# Editing a nanobody against a RelE/StbE family toxin

A phenylalanine sits on a loop of the target, a bacterial RelE/StbE family addiction module toxin, beside strands rich in isoleucine. The binder is a nanobody modelled against this surface. Every structure here, and every gain, loss or tie, is a computed estimate rather than a measurement.

Target sequence: MRFLYSKNAQKQFKKLDSAIQKRIKDYTQELQKLENPRKRGKALAGNLSGFWRYRVGDYRIICEIIDSELIIYAINITHRSRAYQ

Starting nanobody: QVQLQESGGGLVQAGGSLRLSCATSTHTSNSKAMAWFRQAPGKEREFVAVLSLIDGSTDYANSVKNRFTISRDNAKNTVYLQMNSLKPEDTAVYYCAASKSLYRASSVSGMDNWGQGTQVTVSS

Predicted starting complex, target first:
Amino acid sequence: MRFLYSKNAQKQFKKLDSAIQKRIKDYTQELQKLENPRKRGKALAGNLSGFWRYRVGDYRIICEIIDSELIIYAINITHRSRAYQ
Amino acid sequence: QVQLQESGGGLVQAGGSLRLSCATSTHTSNSKAMAWFRQAPGKEREFVAVLSLIDGSTDYANSVKNRFTISRDNAKNTVYLQMNSLKPEDTAVYYCAASKSLYRASSVSGMDNWGQGTQVTVSS
Repeated sequence: MRFLYSKNAQKQFKKLDSAIQKRIKDYTQELQKLENPRKRGKALAGNLSGFWRYRVGDYRIICEIIDSELIIYAINITHRSRAYQ
Repeated sequence: QVQLQESGGGLVQAGGSLRLSCATSTHTSNSKAMAWFRQAPGKEREFVAVLSLIDGSTDYANSVKNRFTISRDNAKNTVYLQMNSLKPEDTAVYYCAASKSLYRASSVSGMDNWGQGTQVTVSS
């Protein structure tokens, strides 16, 4: 599957230090090799129902998985202390 | 059941302001994004602005950036488009739309529901 970033997630990614950027890139490269990207991470509930969350260090990556297009679409990359409502 | 209803269109002089509204019925949809598109005569429908219902993030077409603002009234299930510094080039039918996915939420093909549109005419 391909791993893509929303415009918002790209902006968030650019603000991260280079060490966490590299860790995220390495992590997403491994995700793209999986036949089932849901073998890692965790399903979200509530208003985020239908979304998937991955963790890299202290950051959470919220994704929409679009099975019909074989895409993992990151919509949000935030520090876990700021991650929700 | 749930339908999108635009309002607030009209005639306005160049440099003026107008606020469009998009209301939904009380039935809650699975929408993840709300967007505004517009279509001028003889042109294709084009993206204007999008609001994520998930995290509140927004994005805009370059032609309207810094002049238009998309926002939401949590109490009324209403999404707005504040249009400032209007130009004759902004003349179009404006459509409210909703998507069940954030992927391609700035494209026509990514929308699942459409309103009927409201005319905005900006005179010179």

Numbering runs sequentially along each chain, without an antibody scheme. The nanobody's CDR1 meets the target loop bearing that phenylalanine, Phe51, while CDR2 spans from there to target Lys7 and CDR3 lies against the strands. Each round edits the current lead, the best design so far.

## Round 1: tyrosine in place of Ser101

Ser101, in CDR3, hydrogen-bonds to target Glu64. With tyrosine here, predicted binding stays about level, and the edit is not kept. The ring rests against target Glu64 and Ile66, and binder Lys32 gains a salt bridge to that glutamate. Such gains may offset the lost hydrogen bond.

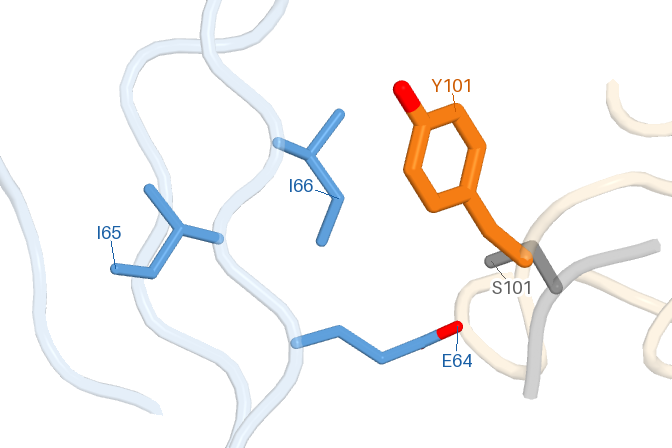
Tyrosine (orange) in place of Ser101 (gray), with target Glu64, Ile65 and Ile66 in blue. Each close-up shows one of several predicted models, with close polar atoms joined by dashes; a bond that most other predictions lack is treated as absent in the text.

## Round 2: phenylalanine in place of Tyr103

Tyr103, in CDR3, lies against target Ile66, Glu69, Ile71 and Tyr73, and its backbone hydrogen-bonds to Glu64. Following the edit, computed binding is essentially unaltered, so tyrosine stays. Phenylalanine covers the same residues, though the backbone bond is lost, suggesting that the ring matters more than its hydroxyl.

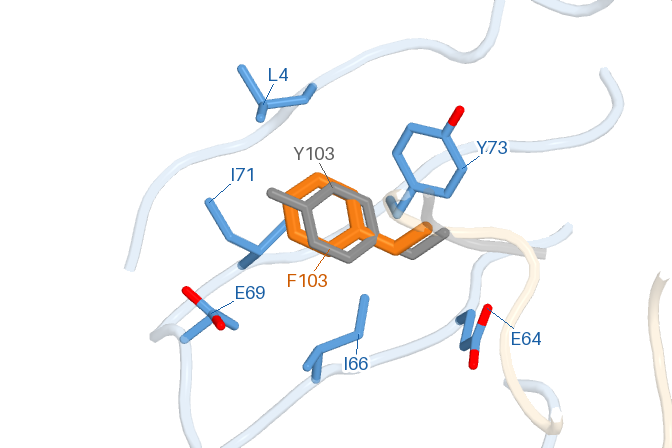
Phenylalanine in place of Tyr103, with target Ile66, Glu69, Ile71 and Tyr73.

## Round 3: serine in place of Leu102, arginine in place of Tyr103

Leu102, the tyrosine's CDR3 neighbour, touches target Phe51 and Ile75, and its backbone also bonds to Glu64. With both residues replaced, the binder is predicted to fall far short of the current lead and is discarded. It has no reliable modelled position, plausibly because polar side chains now face a largely nonpolar surface.

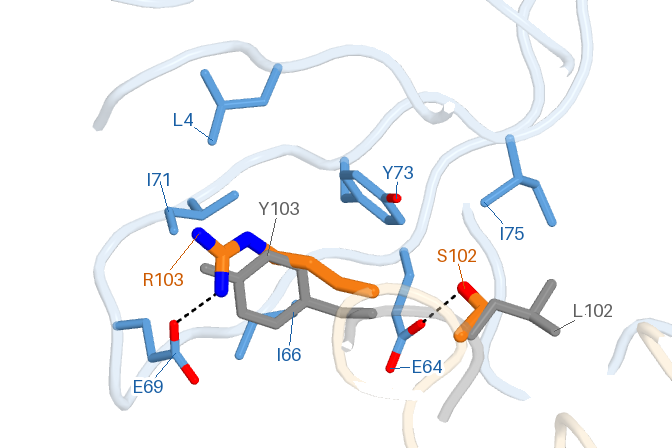
Serine in place of Leu102 and arginine in place of Tyr103, with target Ile66, Tyr73 and Ile75.

## Round 4: arginine in place of Lys32, isoleucine in place of Leu102

Lys32, in CDR1, hydrogen-bonds to the backbone of target Ser49 and leans on Phe51, while binder Leu102 touches target Phe51 and Ile75. The edited design is predicted to be a better binder and becomes the current lead. Both new residues keep these contacts, so the contacts do not explain the gain, and neither edit can be credited alone.

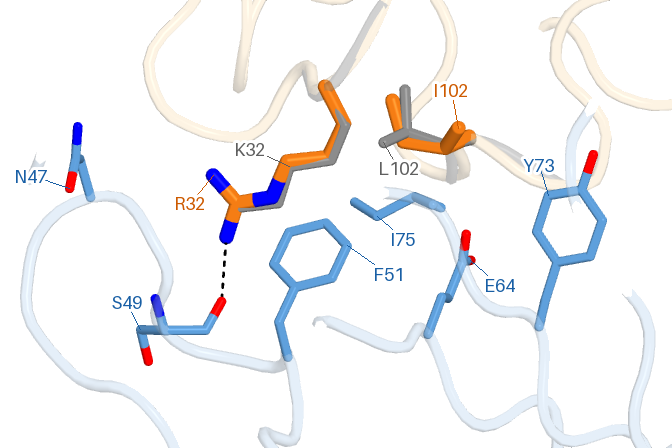
Arginine in place of Lys32 and isoleucine in place of Leu102, with target Ser49, Phe51 and Ile75.

## Round 5: asparagine in place of Asp55, arginine in place of Ile102

In the current lead, Asp55 of CDR2 hydrogen-bonds to target Asn76, and binder Ile102 meets target Phe51 and Ile75. The two edits produce far looser predicted binding and are dropped. No dependable arrangement emerges. A charge against those nonpolar residues is a likely cause, although the asparagine may contribute.

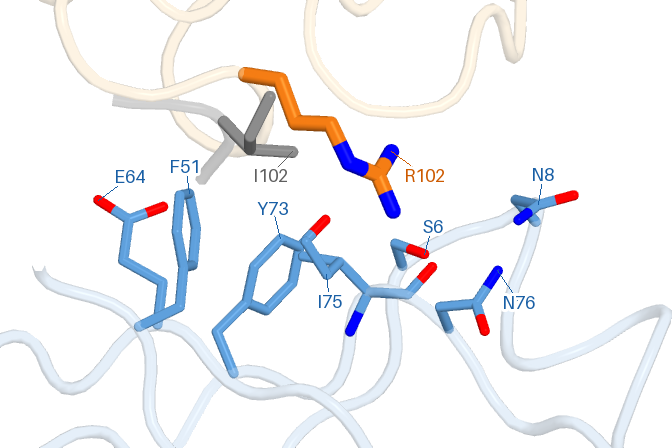
Arginine in place of Ile102, overlaid on the earlier design's pose, with target Phe51 and Ile75.

## Round 6: arginine in place of Ser101, valine in place of Tyr103

Binder Ser101 bonds to target Glu64. Binder Tyr103 covers target Ile66, Ile71 and Tyr73 and now hydrogen-bonds to Glu69. The binder with both edits is expected to underperform greatly, and the current lead stands. Arginine trades the serine's bond for contact with target Ile66, while valine reaches neither Ile71 nor Glu69. Either loss could matter.

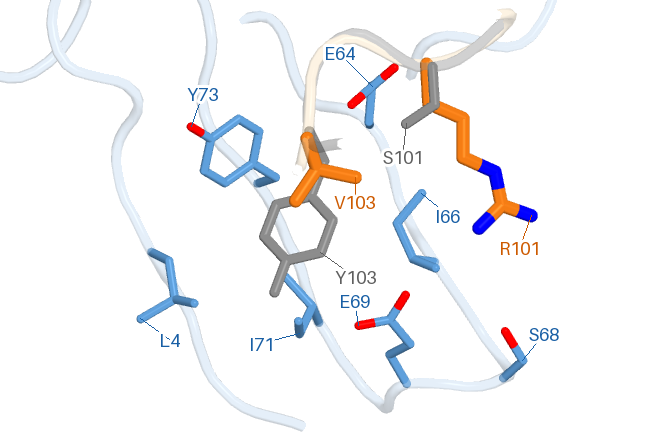
Arginine in place of Ser101 and valine in place of Tyr103, with target Glu64, Ile66 and Ile71.

## Round 7: asparagine in place of Tyr103

This edit alone removes the binder's ring from target Ile66, Ile71 and Tyr73. Predicted binding goes down sharply, so tyrosine remains. The nanobody cannot be placed with confidence; a short polar amide is probably a poor substitute for a broad aromatic face.

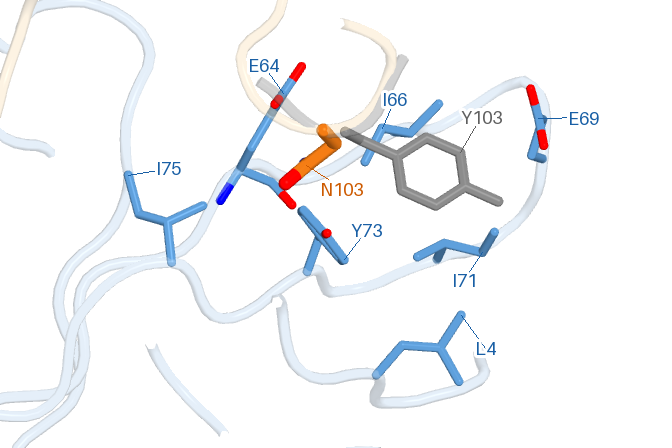
Asparagine in place of Tyr103, overlaid on the earlier design's pose, with target Ile66, Ile71 and Tyr73.

## Round 8: valine in place of Ile102, methionine in place of Tyr103

Binder Ile102 touches target Phe51 and Ile75, and binder Tyr103 covers the patch around target Ile71. Following these edits, computed binding is reduced, and neither is kept. Valine loses target Phe51, while methionine covers the patch without bonding to Glu69. A flexible chain may replace a ring imperfectly, but this round cannot separate the two effects.

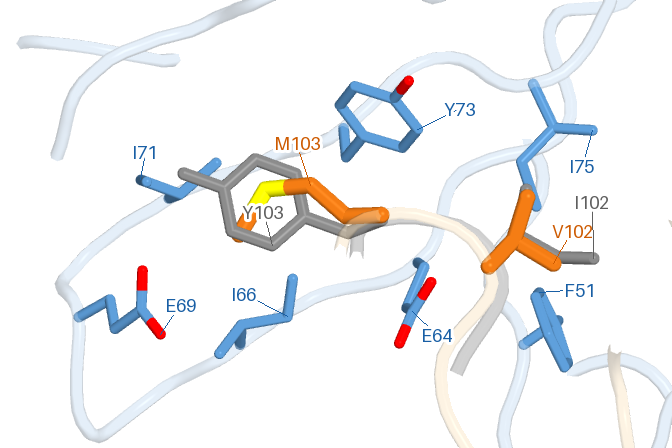
Valine in place of Ile102 and methionine in place of Tyr103, with target Phe51, Ile71 and Ile75.

## Round 9: valine in place of Ile102

Here the only change shortens the binder side chain facing target Phe51 and Ile75. With valine in place, the binder roughly matches the current lead in the prediction, and isoleucine stays. Valine now touches both residues, and binder Asp55 gains a hydrogen bond to target Asn8. The previous loss therefore probably arises from methionine or from the combination.

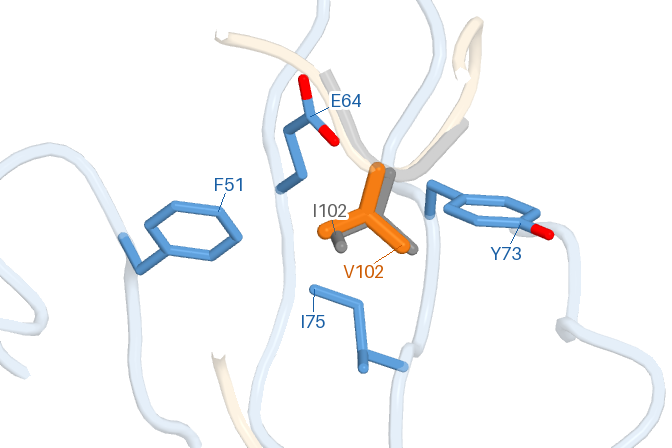
Valine in place of Ile102, with target Phe51, Glu64 and Ile75.

## Round 10: proline in place of Asp59, alanine in place of Ser101

Asp59, in CDR2, forms a salt bridge with target Lys7, and binder Ser101 bonds to target Glu64. The variant is predicted to be a far worse binder and is set aside. Its placement is uncertain. Neither new side chain can supply the old polar interaction, and proline may also distort the backbone.

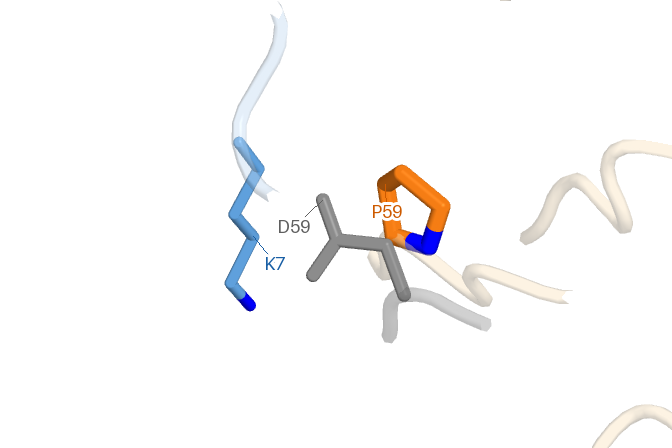
Proline in place of Asp59, with target Lys7.

## Round 11: threonine in place of Tyr103

Threonine replaces the binder ring that spans target Ile66, Ile71 and Tyr73. Compared with the current lead, it produces much looser modelled binding and is rejected. No trustworthy complex results. Threonine retains a hydroxyl but is probably too short to cover the patch.

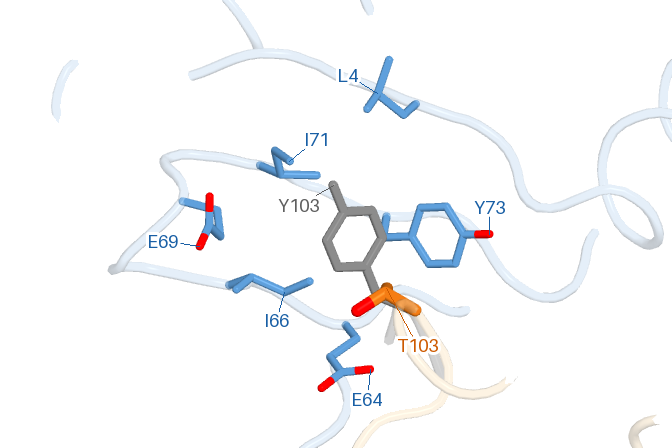
Threonine in place of Tyr103, with target Ile66, Glu69, Ile71 and Tyr73.

## Round 12: asparagine in place of Ser57, histidine in place of Tyr103

Ser57, in CDR2, touches target Asn8, while binder Tyr103 covers its patch and bonds to target Glu69. The binder with these edits is predicted to trail the current lead badly, and both are dropped. Asparagine adds a hydrogen bond to target Asn8, but histidine loses Ile71 and Glu69, and binder Asp55 loses its bond to target Asn76. The smaller, more polar ring is the likelier cause, though it is not tested alone.

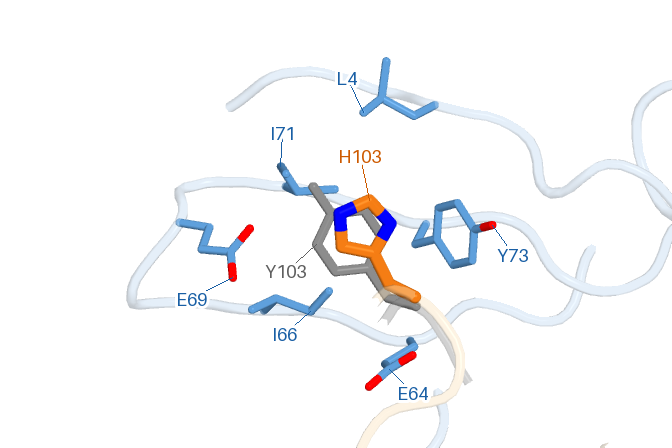
Histidine in place of Tyr103, with target Ile66, Glu69, Ile71 and Tyr73.

## Round 13: isoleucine in place of Tyr103

A branched hydrocarbon replaces the binder's ring against target Ile66, Ile71 and Tyr73. Predicted binding falls steeply, and tyrosine is retained. With no reliable structure to inspect, the inference is that nonpolar character is insufficient without suitable reach and shape.

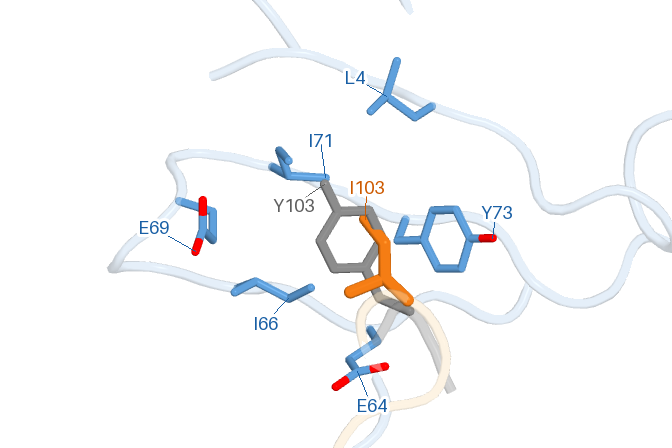
Isoleucine in place of Tyr103, with target Ile66, Ile71 and Tyr73.

## Round 14: tryptophan in place of Asp55

Asp55, in CDR2, hydrogen-bonds to target Asn76. Following the edit, computed binding is enhanced, and this design becomes the current lead. Tryptophan nestles against target Leu48, Phe51, Ile62, Ile75 and Asn76, and binder Tyr103 gains packing against target Glu69. Burying so much nonpolar surface apparently outweighs both the lost bond and a new approach of like charges, binder Lys65 and target Lys7.

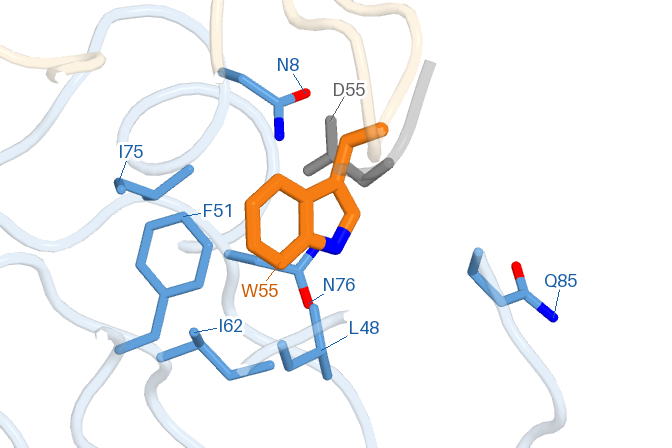
Tryptophan in place of Asp55, with target Leu48, Phe51, Ile62, Ile75 and Asn76.

## Round 15: tyrosine in place of Ser57

Ser57, in the same loop, touches only target Asn8. With tyrosine in place, the binder is predicted to outperform the current lead and replaces it. The new residue keeps target Asn8, reaches Ile75 and hydrogen-bonds to Gln12 and Asn76, although binder Tyr103 no longer presses on target Glu69. A ring with a polar tip seems well suited to this border between nonpolar and amide side chains.

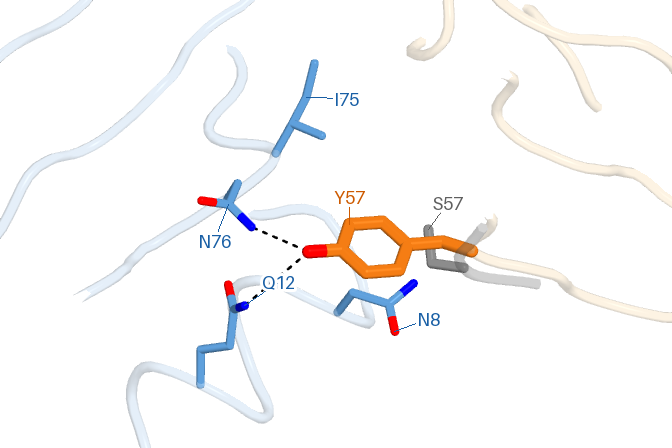
Tyrosine in place of Ser57, with target Asn8, Gln12, Ile75 and Asn76.

## Round 16: serine in place of Tyr103

Binder Tyr103 still rests on target Ile66, Ile71 and Tyr73. The binder with serine is expected to underperform the current lead by a wide margin and is discarded. Serine adds a hydrogen bond to target Glu64 but loses both isoleucines, suggesting that the bond cannot repay the missing packing.

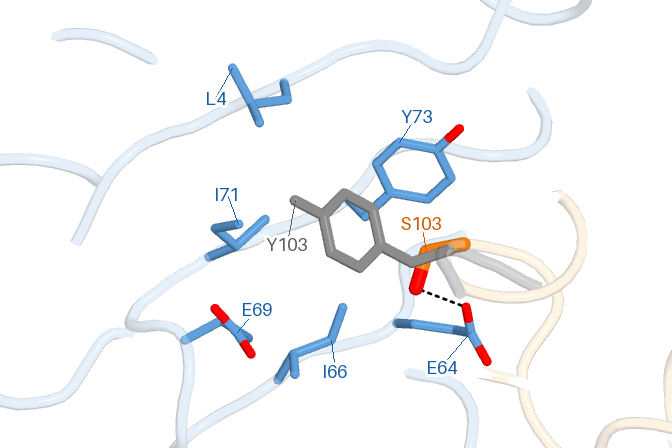
Serine in place of Tyr103, with target Glu64, Ile66, Ile71 and Tyr73.

## Round 17: serine in place of Trp55

Binder Trp55 contacts target Leu48, Phe51, Ile62, Ile75 and Asn76. With serine here, predicted binding goes down markedly, so tryptophan stays. Serine merely grazes target Asn8, and binder Tyr57 loses its contacts with target Gln12, Ile75 and Asn76. The tryptophan may therefore both cover its own surface and help position the nearby tyrosine.

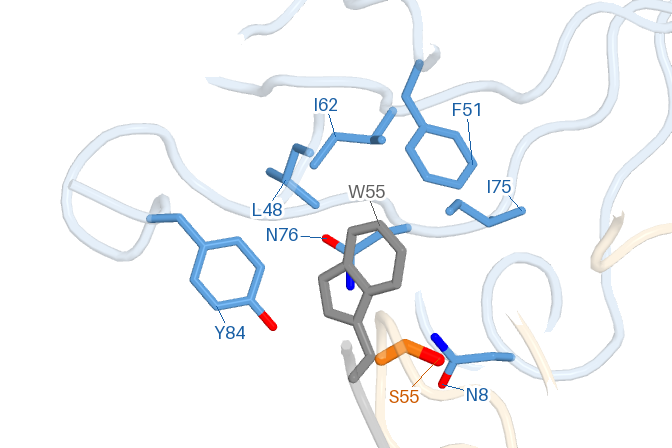
Serine in place of Trp55, with target Asn8, Leu48, Phe51, Ile62 and Ile75.

## Round 18: serine in place of Arg104

Arg104, in CDR3, starts out paired with target Glu69 but hydrogen-bonds to target Ser68 in the current lead. Following the edit, computed binding is about the same, and arginine is kept. Serine makes no persistent contact, so the bond probably contributes little.

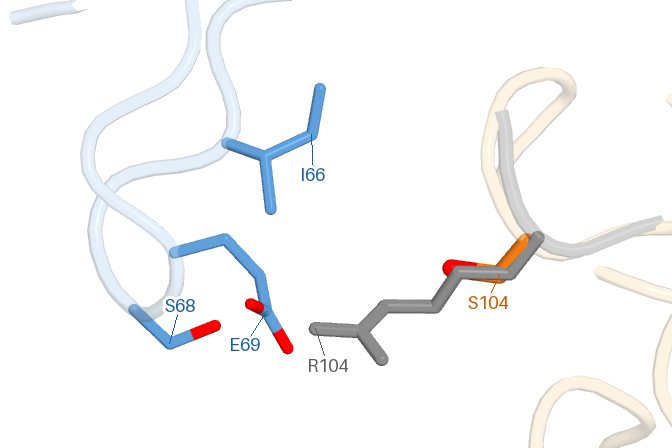
Serine in place of Arg104, with target Ile66, Ser68 and Glu69.

## The design with Arg32, Trp55, Tyr57 and Ile102

The best design overall comes from round 15. It carries arginine in place of Lys32, tryptophan in place of Asp55, tyrosine in place of Ser57 and isoleucine in place of Leu102. It is predicted to bind far better than the starting nanobody, and its interface is modelled with confidence.

Final nanobody: QVQLQESGGGLVQAGGSLRLSCATSTHTSNSRAMAWFRQAPGKEREFVAVLSLIWGYTDYANSVKNRFTISRDNAKNTVYLQMNSLKPEDTAVYYCAASKSIYRASSVSGMDNWGQGTQVTVSS

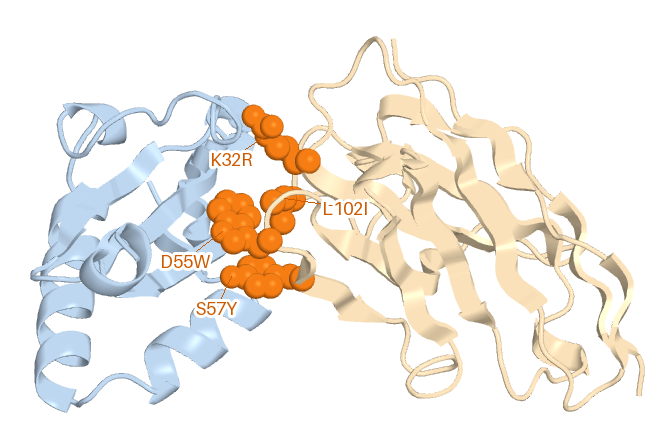
The whole final complex, with the target pale blue, the binder pale orange and side chains that differ from the start as orange spheres.

## What this target wants from a binder

The predictions favor large aromatic side chains on two nonpolar patches. Tryptophan at binder position 55 covers target Leu48, Phe51, Ile62 and Ile75, while tyrosine or phenylalanine at position 103 covers target Ile66, Ile71 and Tyr73. Tyrosine at position 57 extends the first contact with hydrogen bonds to target Gln12 and Asn76. Between the patches, position 102 suits an aliphatic residue such as isoleucine or valine.

Around this core, the favored design keeps CDR3's backbone bonded to target Glu64, binder Arg32 and Ile54 against target Phe51, and binder Asp59 paired with target Lys7, though their separate contributions are untested. Position 101 tolerates tyrosine, and position 104 tolerates serine.

The predictions argue against small polar or β-branched residues at position 103 and small polar residues at position 55. Less certainly, since the evidence comes from paired edits, they also disfavor serine or arginine at 102, histidine, arginine or methionine at 103, and proline at 59 combined with alanine at 101.